# Tuning a nanobody against an anti-anti-sigma factor

The target is an anti-anti-sigma factor from Bacteria candidate phyla: MADTFQVTVRKEPNYAVLYTDGYINNTGGEKIAQECYKMLDEGIKNFILNLAKSPIVNSVGIAVLIELIERVREDGEKVIFCNCTPVISKTFKIMGLTQYAELYNDEKEAVAHIHS

The starting nanobody: EVQLVESGGGLVQAGDSLRLSCTASGRGSRIRVAAWFRQAPGKEREFVSVIRVLFESTDYADSVRGRFSISADSAKNTVYLQMNSLKPEDTAVYYCAVDTYLVTTGTRSPERYKHWGQGTQVTVSS

This is the structural model for those sequences.
Amino acid sequence: MADTFQVTVRKEPNYAVLYTDGYINNTGGEKIAQECYKMLDEGIKNFILNLAKSPIVNSVGIAVLIELIERVREDGEKVIFCNCTPVISKTFKIMGLTQYAELYNDEKEAVAHIHS
Amino acid sequence: EVQLVESGGGLVQAGDSLRLSCTASGRGSRIRVAAWFRQAPGKEREFVSVIRVLFESTDYADSVRGRFSISADSAKNTVYLQMNSLKPEDTAVYYCAVDTYLVTTGTRSPERYKHWGQGTQVTVSS
């Protein structure tokens, strides 16, 4: 049985929410980035990454996420995170990802930020 | 708009070396993946080499492995293809292709890339 990282997407007019399920390593990070790049090409420029089902990340996955955040910012828009576990939040801070993107407790708070 | 400028092609004899370069410019032009493809008369465009700049990871077509070397200079937003031990079968138009998105799969496929140079001719006489 194949064990695969999965992303599901909810598209809105001005943003999309990505729901990740699985380990955010280089492969997981790339799958997140590929979905965001596809939607960037379609004109969606703001992204919420809901990590409720992604309790594990490694340094290569974080590097890929930072590259994604920087690429989206080059178009003048943003990537933000919600539902990070305490372990993920701490790892993001230690690895410097929080210098690039904001973390919100839940999806409602993240969406409220996009609308402000 | 991303623009690519290729240079370094020419006419050389078998066994010679050439160095191709490809520089990207414009808003949002920072190279994250760059590849070289080539097309000989009457043939389909084929993959030559690719570099993923962040990880400095490279890949080569079997026909050029050991003879060609791809590298990048991020400060100049430029990618190079060093071509050594050139053979007549290397004669082709060489195209630089660039992705401003970081990707790690499908990098050998021309359809992955939306930014292309106009090509530079390399001709290797025997």

The site is helical. On the target, it includes acidic Glu30, Asp41, Glu67, Glu70 and Glu74, basic Arg71, polar Gln34, aromatic Tyr37, and nonpolar Leu40, Val60, Ala63 and Val64.

All structures and binding outcomes here are computed predictions, not measurements. Numbering runs sequentially along each chain, and every swap is in the nanobody.

## Round 1: R30D/F55W/Y101H/T105S

Problem: Arg30 in CDR1 forms salt bridges with the target's Glu67 and Glu70, and Phe55 in CDR2 rests on Val60. In CDR3, Tyr101 packs against Tyr37, Leu40, Asp41 and Arg71 and hydrogen-bonds to Asp41, while Thr105 grazes Glu30 and Gln34. What happens when all four change?

Solution: Predicted affinity falls sharply, and no reliable pose emerges. Aspartate may be repelled by the glutamates, but no single swap can be blamed.

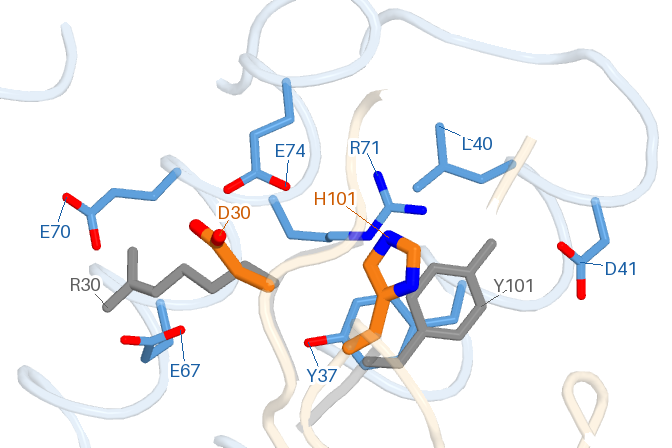
Y101H and R30D overlaid on the earlier pose near target Tyr37, Asp41, Glu67 and Glu70, with old side chains gray, new ones orange and target residues blue. Only one of the repeated predictions is pictured each time, with dashes for its possible hydrogen bonds; the discussion ignores those that don't recur across predictions.

## Round 2: G28R/R30T/T100W/Y101E

Problem: Gly28 in CDR1 brushes the target's Glu74, and Thr100 in CDR3 hydrogen-bonds to Arg71. How does replacing them, along with Arg30 and Tyr101, play out?

Solution: The variant badly underperforms in silico, with no dependable placement. Lost salt bridges or a new acid near the target's Asp41 could contribute.

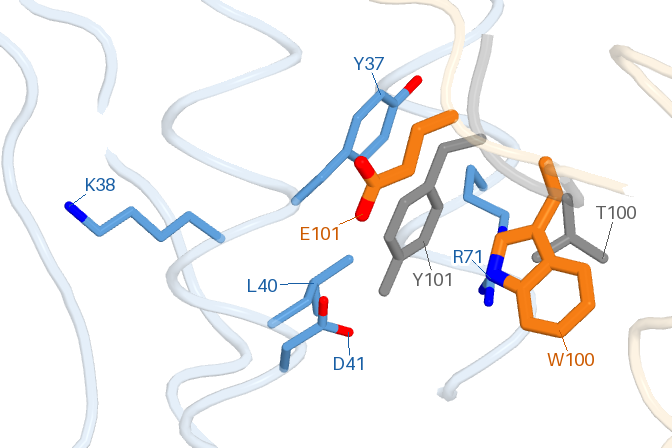
Y101E and T100W overlaid on the earlier pose, near target Tyr37, Asp41 and Arg71.

## Round 3: R32L/L54W/T100I/T105S

Problem: Arg32 in CDR1 pairs with the target's Glu67 and Glu74 and lies against Arg71, despite their like charges. Leu54 in CDR2 leans on Glu67. What comes of changing both, plus Thr100 and Thr105?

Solution: This is a far poorer predicted binder, and its pose is uncertain. Nonpolar replacements at 32 and 100 may suit their charged neighbours badly.

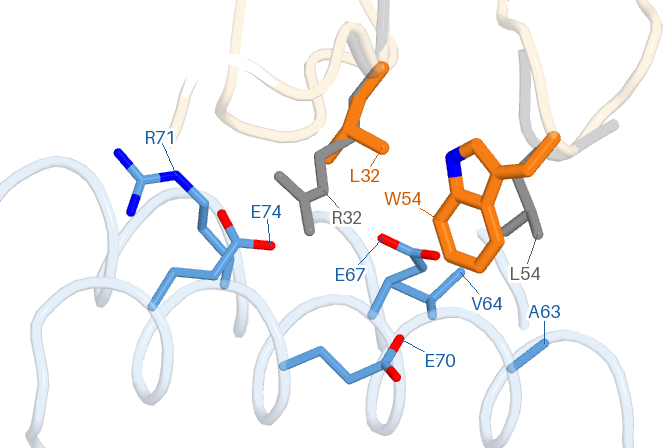
R32L and L54W overlaid on the earlier pose, near target Val64, Glu67 and Glu74.

## Round 4: Y101W

Problem: Tyr101 sits among the target's Tyr37, Leu40, Asp41 and Arg71. How does a larger aromatic fare there?

Solution: It is much less likely to bind, by the model, which finds no convincing pose. Tryptophan probably fits poorly, and it lacks tyrosine's hydroxyl for bonding to Asp41.

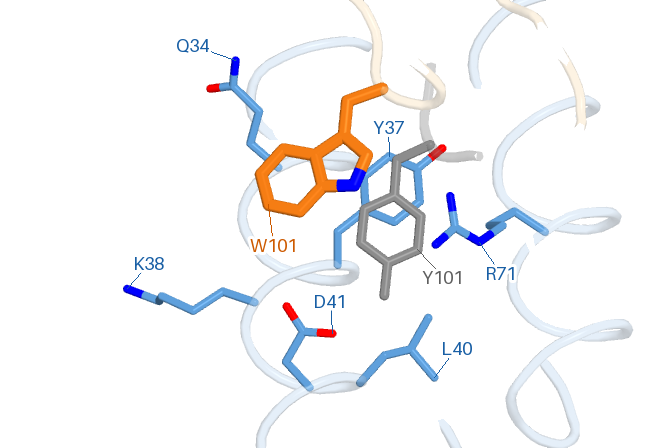
Y101W beside target Tyr37, Leu40, Asp41 and Arg71.

## Round 5: R112P

Problem: Arg112 in CDR3 makes no lasting contact with the target. What does a rigid proline do here?

Solution: Predicted affinity holds about level. Proline also stays clear, suggesting a tolerant position. The starting sequence remains the best design so far.

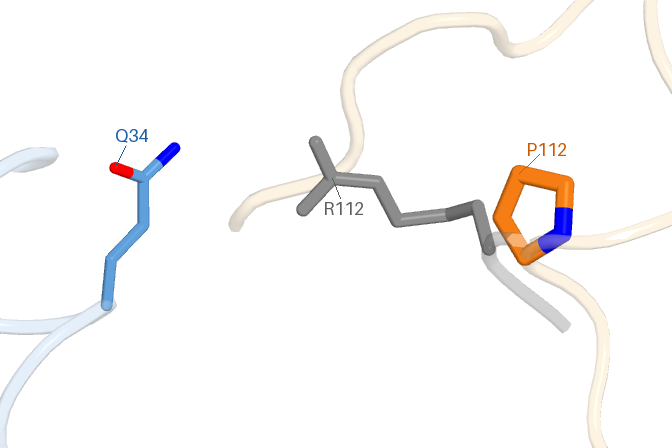
R112P shown with target Gln34.

## Round 6: R32Y/Y101L/T105N/K114M

Problem: Lys114 in CDR3 forms a salt bridge with the target's Asp41. What if it changes alongside Arg32, Tyr101 and Thr105?

Solution: Predicted affinity plunges, leaving no trustworthy pose. Removing two positive charges and a hydroxyl, all facing target acids, is a plausible cause.

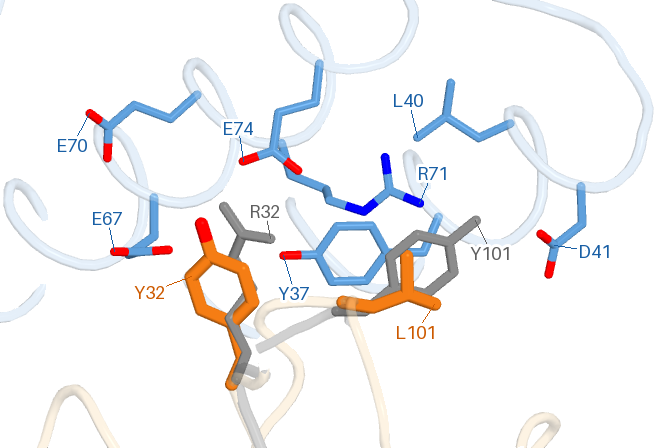
Y101L and R32Y overlaid on the earlier pose, near target Tyr37, Asp41, Glu67 and Glu74.

## Round 7: R32G

Problem: Arg32 bridges the target's Glu67 and Glu74 but sits close to positive Arg71. What is the net effect of removing its side chain?

Solution: The design becomes much less likely to bind, by the model, and finds no clear pose. The salt bridges apparently outweigh any repulsion.

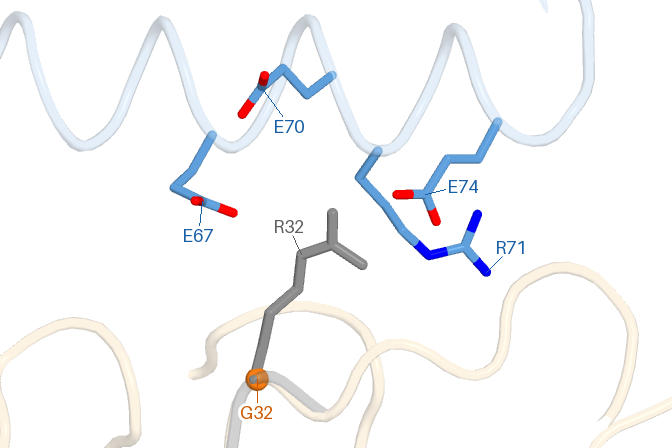
R32G overlaid on the earlier pose, near target Glu67, Arg71 and Glu74.

## Round 8: T100I

Problem: Thr100 hydrogen-bonds to the target's Arg71 through both backbone and side chain. How does isoleucine, also branched, compare?

Solution: It underperforms heavily in silico, without a reliable pose. The missing hydroxyl is the likeliest reason, though added bulk may matter.

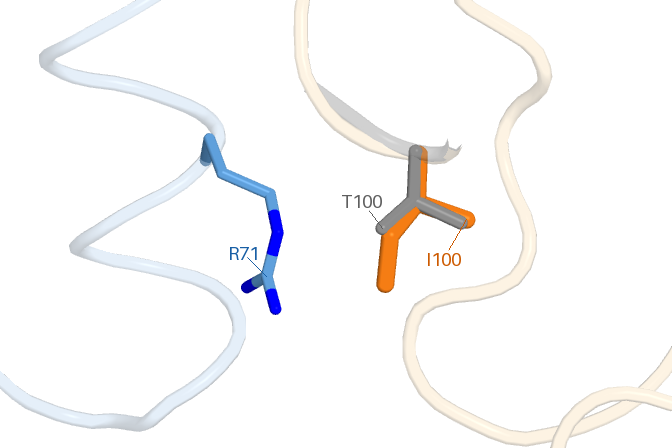
T100I beside target Arg71.

## Round 9: R32Y

Problem: Besides pairing with glutamates, Arg32 packs against the target's Arg71. What does a large, neutral ring do in its place?

Solution: The result is a much poorer predicted binder with an unresolved pose. Since glycine fares similarly, charge seems to matter more than filling space.

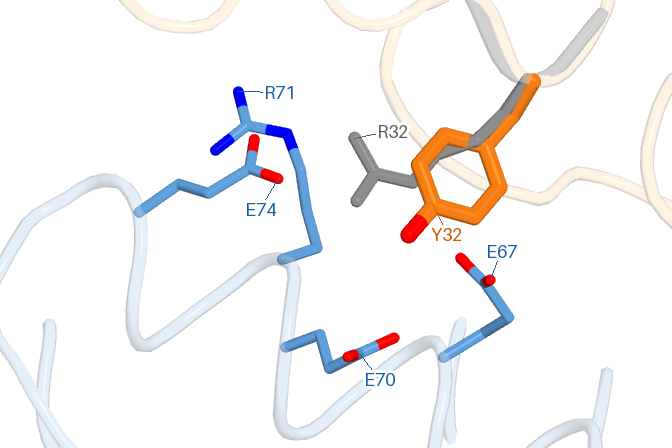
R32Y overlaid on the earlier pose, near target Glu67, Arg71 and Glu74.

## Round 10: R32E/L54V/F55Y/Y101H

Problem: Leu54 and Phe55 touch the target's Glu67 and Val60, respectively. What follows from modest swaps there, with charge reversal at Arg32 and histidine replacing Tyr101?

Solution: Predicted affinity drops steeply, and no credible pose appears. Glu32 would face target acids, which could mask whatever the CDR2 swaps do.

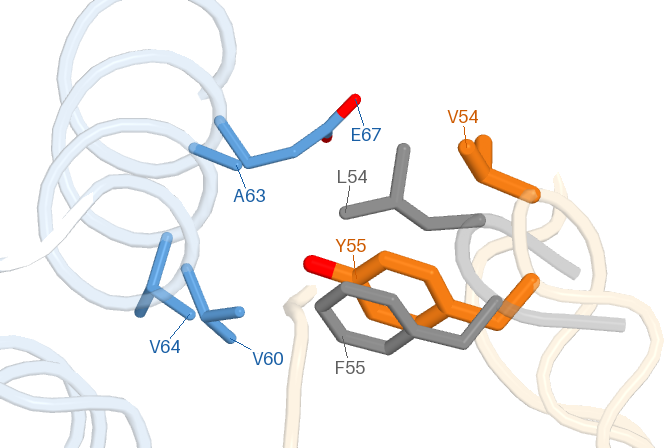
F55Y and L54V overlaid on the earlier pose, near target Val60, Ala63, Val64 and Glu67.

## Round 11: R112K

Problem: Arg112 has no steady partner on the target. Does a different positive side chain matter?

Solution: The variant performs about the same in silico. Lys112 makes no lasting contact either, and the nanobody's Leu102 stops packing against Glu67 at no evident cost.

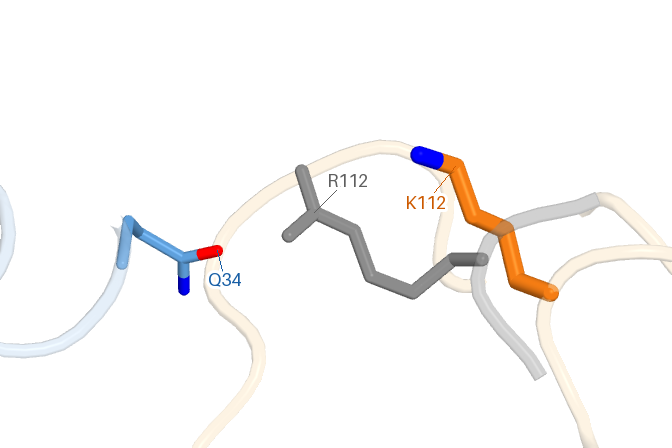
R112K shown with target Gln34.

## Round 12: G28S/F55V/Y101F/R112I

Problem: Gly28 skims the target's Glu74, Phe55 covers Val60, Tyr101 bonds to Asp41, and Arg112 stays clear. How does this combination fare?

Solution: It is far less likely to bind, by the model, with no settled pose. Losing Tyr101's hydroxyl or shrinking Phe55 could be responsible. The starting sequence is still the best design so far.

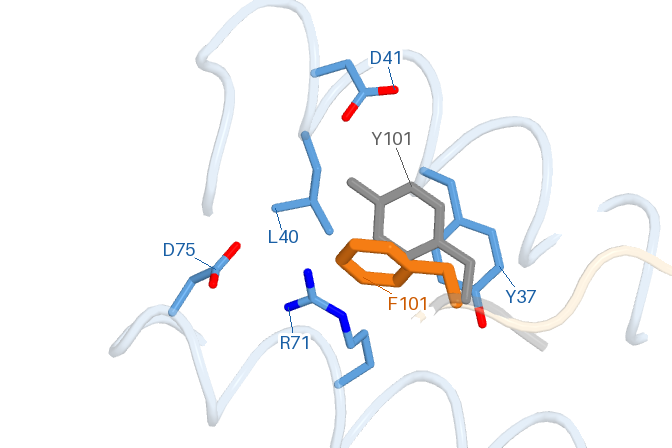
Y101F overlaid on the earlier pose, near target Tyr37, Leu40, Asp41 and Arg71.

## Round 13: L102F

Problem: Leu102 in CDR3 packs against the target's Glu67, and its backbone hydrogen-bonds to Tyr37. What does an aromatic ring change?

Solution: Predicted affinity rises, making this the best design so far. Phe102 trades those contacts for packing against Val64, plausibly a better partner for a nonpolar side chain. L102F carries forward.

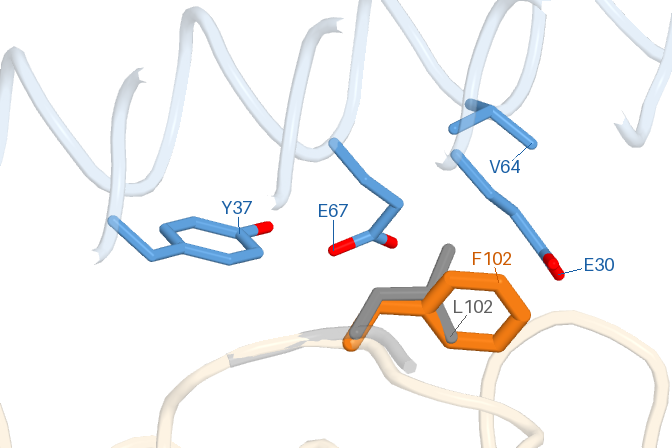
L102F among target Glu30, Tyr37, Val64 and Glu67.

## Round 14: E56R

Problem: Glu56 in CDR2 has no steady target contact. Does reversing its charge matter?

Solution: Predicted affinity is essentially unchanged from the L102F design. Arg56 finds no partner either, and the swap is not kept.

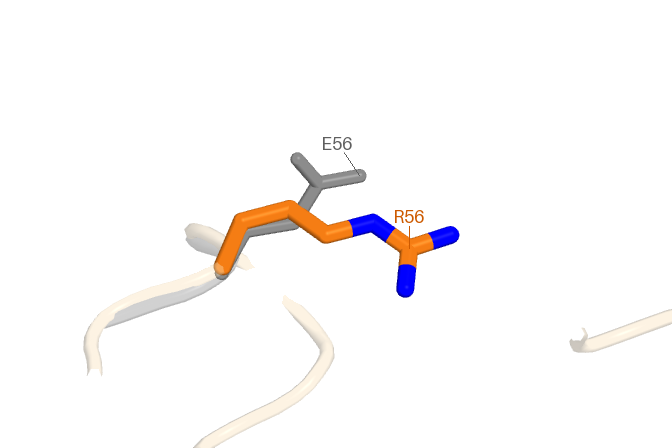
E56R, with no target residue close enough to draw.

## Round 15: E56R/V103T/R108Y/P110E

Problem: Neither Glu56 nor CDR3's Val103, Arg108 and Pro110 consistently touches the target. What happens when they change together?

Solution: The variant outperforms the best design so far in silico, and all four swaps are kept. Only Thr103 reaches the target, lightly touching Glu30 and Gln34, while Phe102 loses its packing against Val64. These contacts do not explain the gain. E56R was neutral alone, and the other swaps are never tested separately.

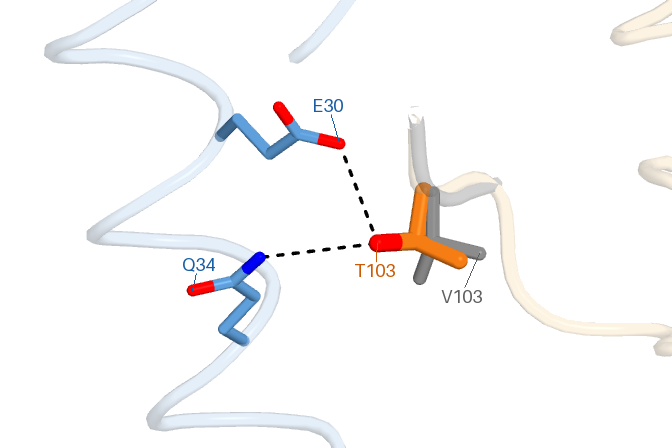
V103T near target Glu30 and Gln34.

## What this target wants

The overall best design carries E56R/L102F/V103T/R108Y/P110E: EVQLVESGGGLVQAGDSLRLSCTASGRGSRIRVAAWFRQAPGKEREFVSVIRVLFRSTDYADSVRGRFSISADSAKNTVYLQMNSLKPEDTAVYYCAVDTYFTTTGTYSEERYKHWGQGTQVTVSS

It is a far better predicted binder than the start, although its modelled interface is only moderately confident.

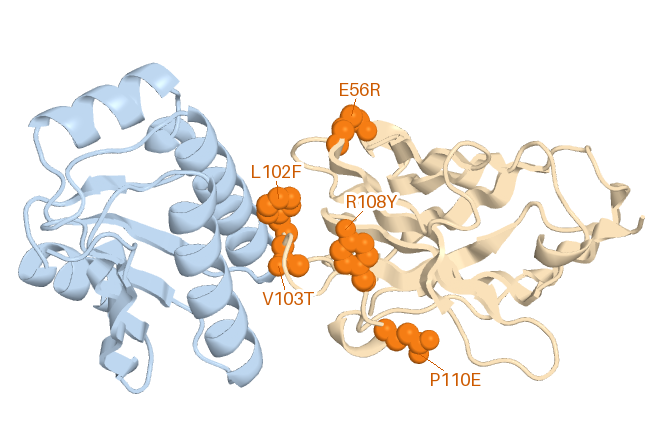
The final complex, with the target pale blue, the nanobody pale orange and changed side chains as orange spheres.

The predictions favor keeping three nanobody residues: positive Arg32 between the target's Glu67 and Glu74, small polar Thr100 at Arg71, and Tyr101 against Tyr37 and Leu40, bonded to Asp41. They also favor phenylalanine over leucine at 102, where the ring ends up against Glu67.

Other contacts in the final model are never tested alone. Arg30 and Lys114 pair with the target's Glu70 and Asp41, Thr104 and Thr105 hydrogen-bond to Glu30 and Gln34, and Leu54 and Phe55 cover the nonpolar patch around Val60 and Val64.

By these predictions, avoid neutralizing Arg32, making Thr100 nonpolar or enlarging Tyr101. Positions 56 and 112, which make no steady contact, appear to leave more room for change.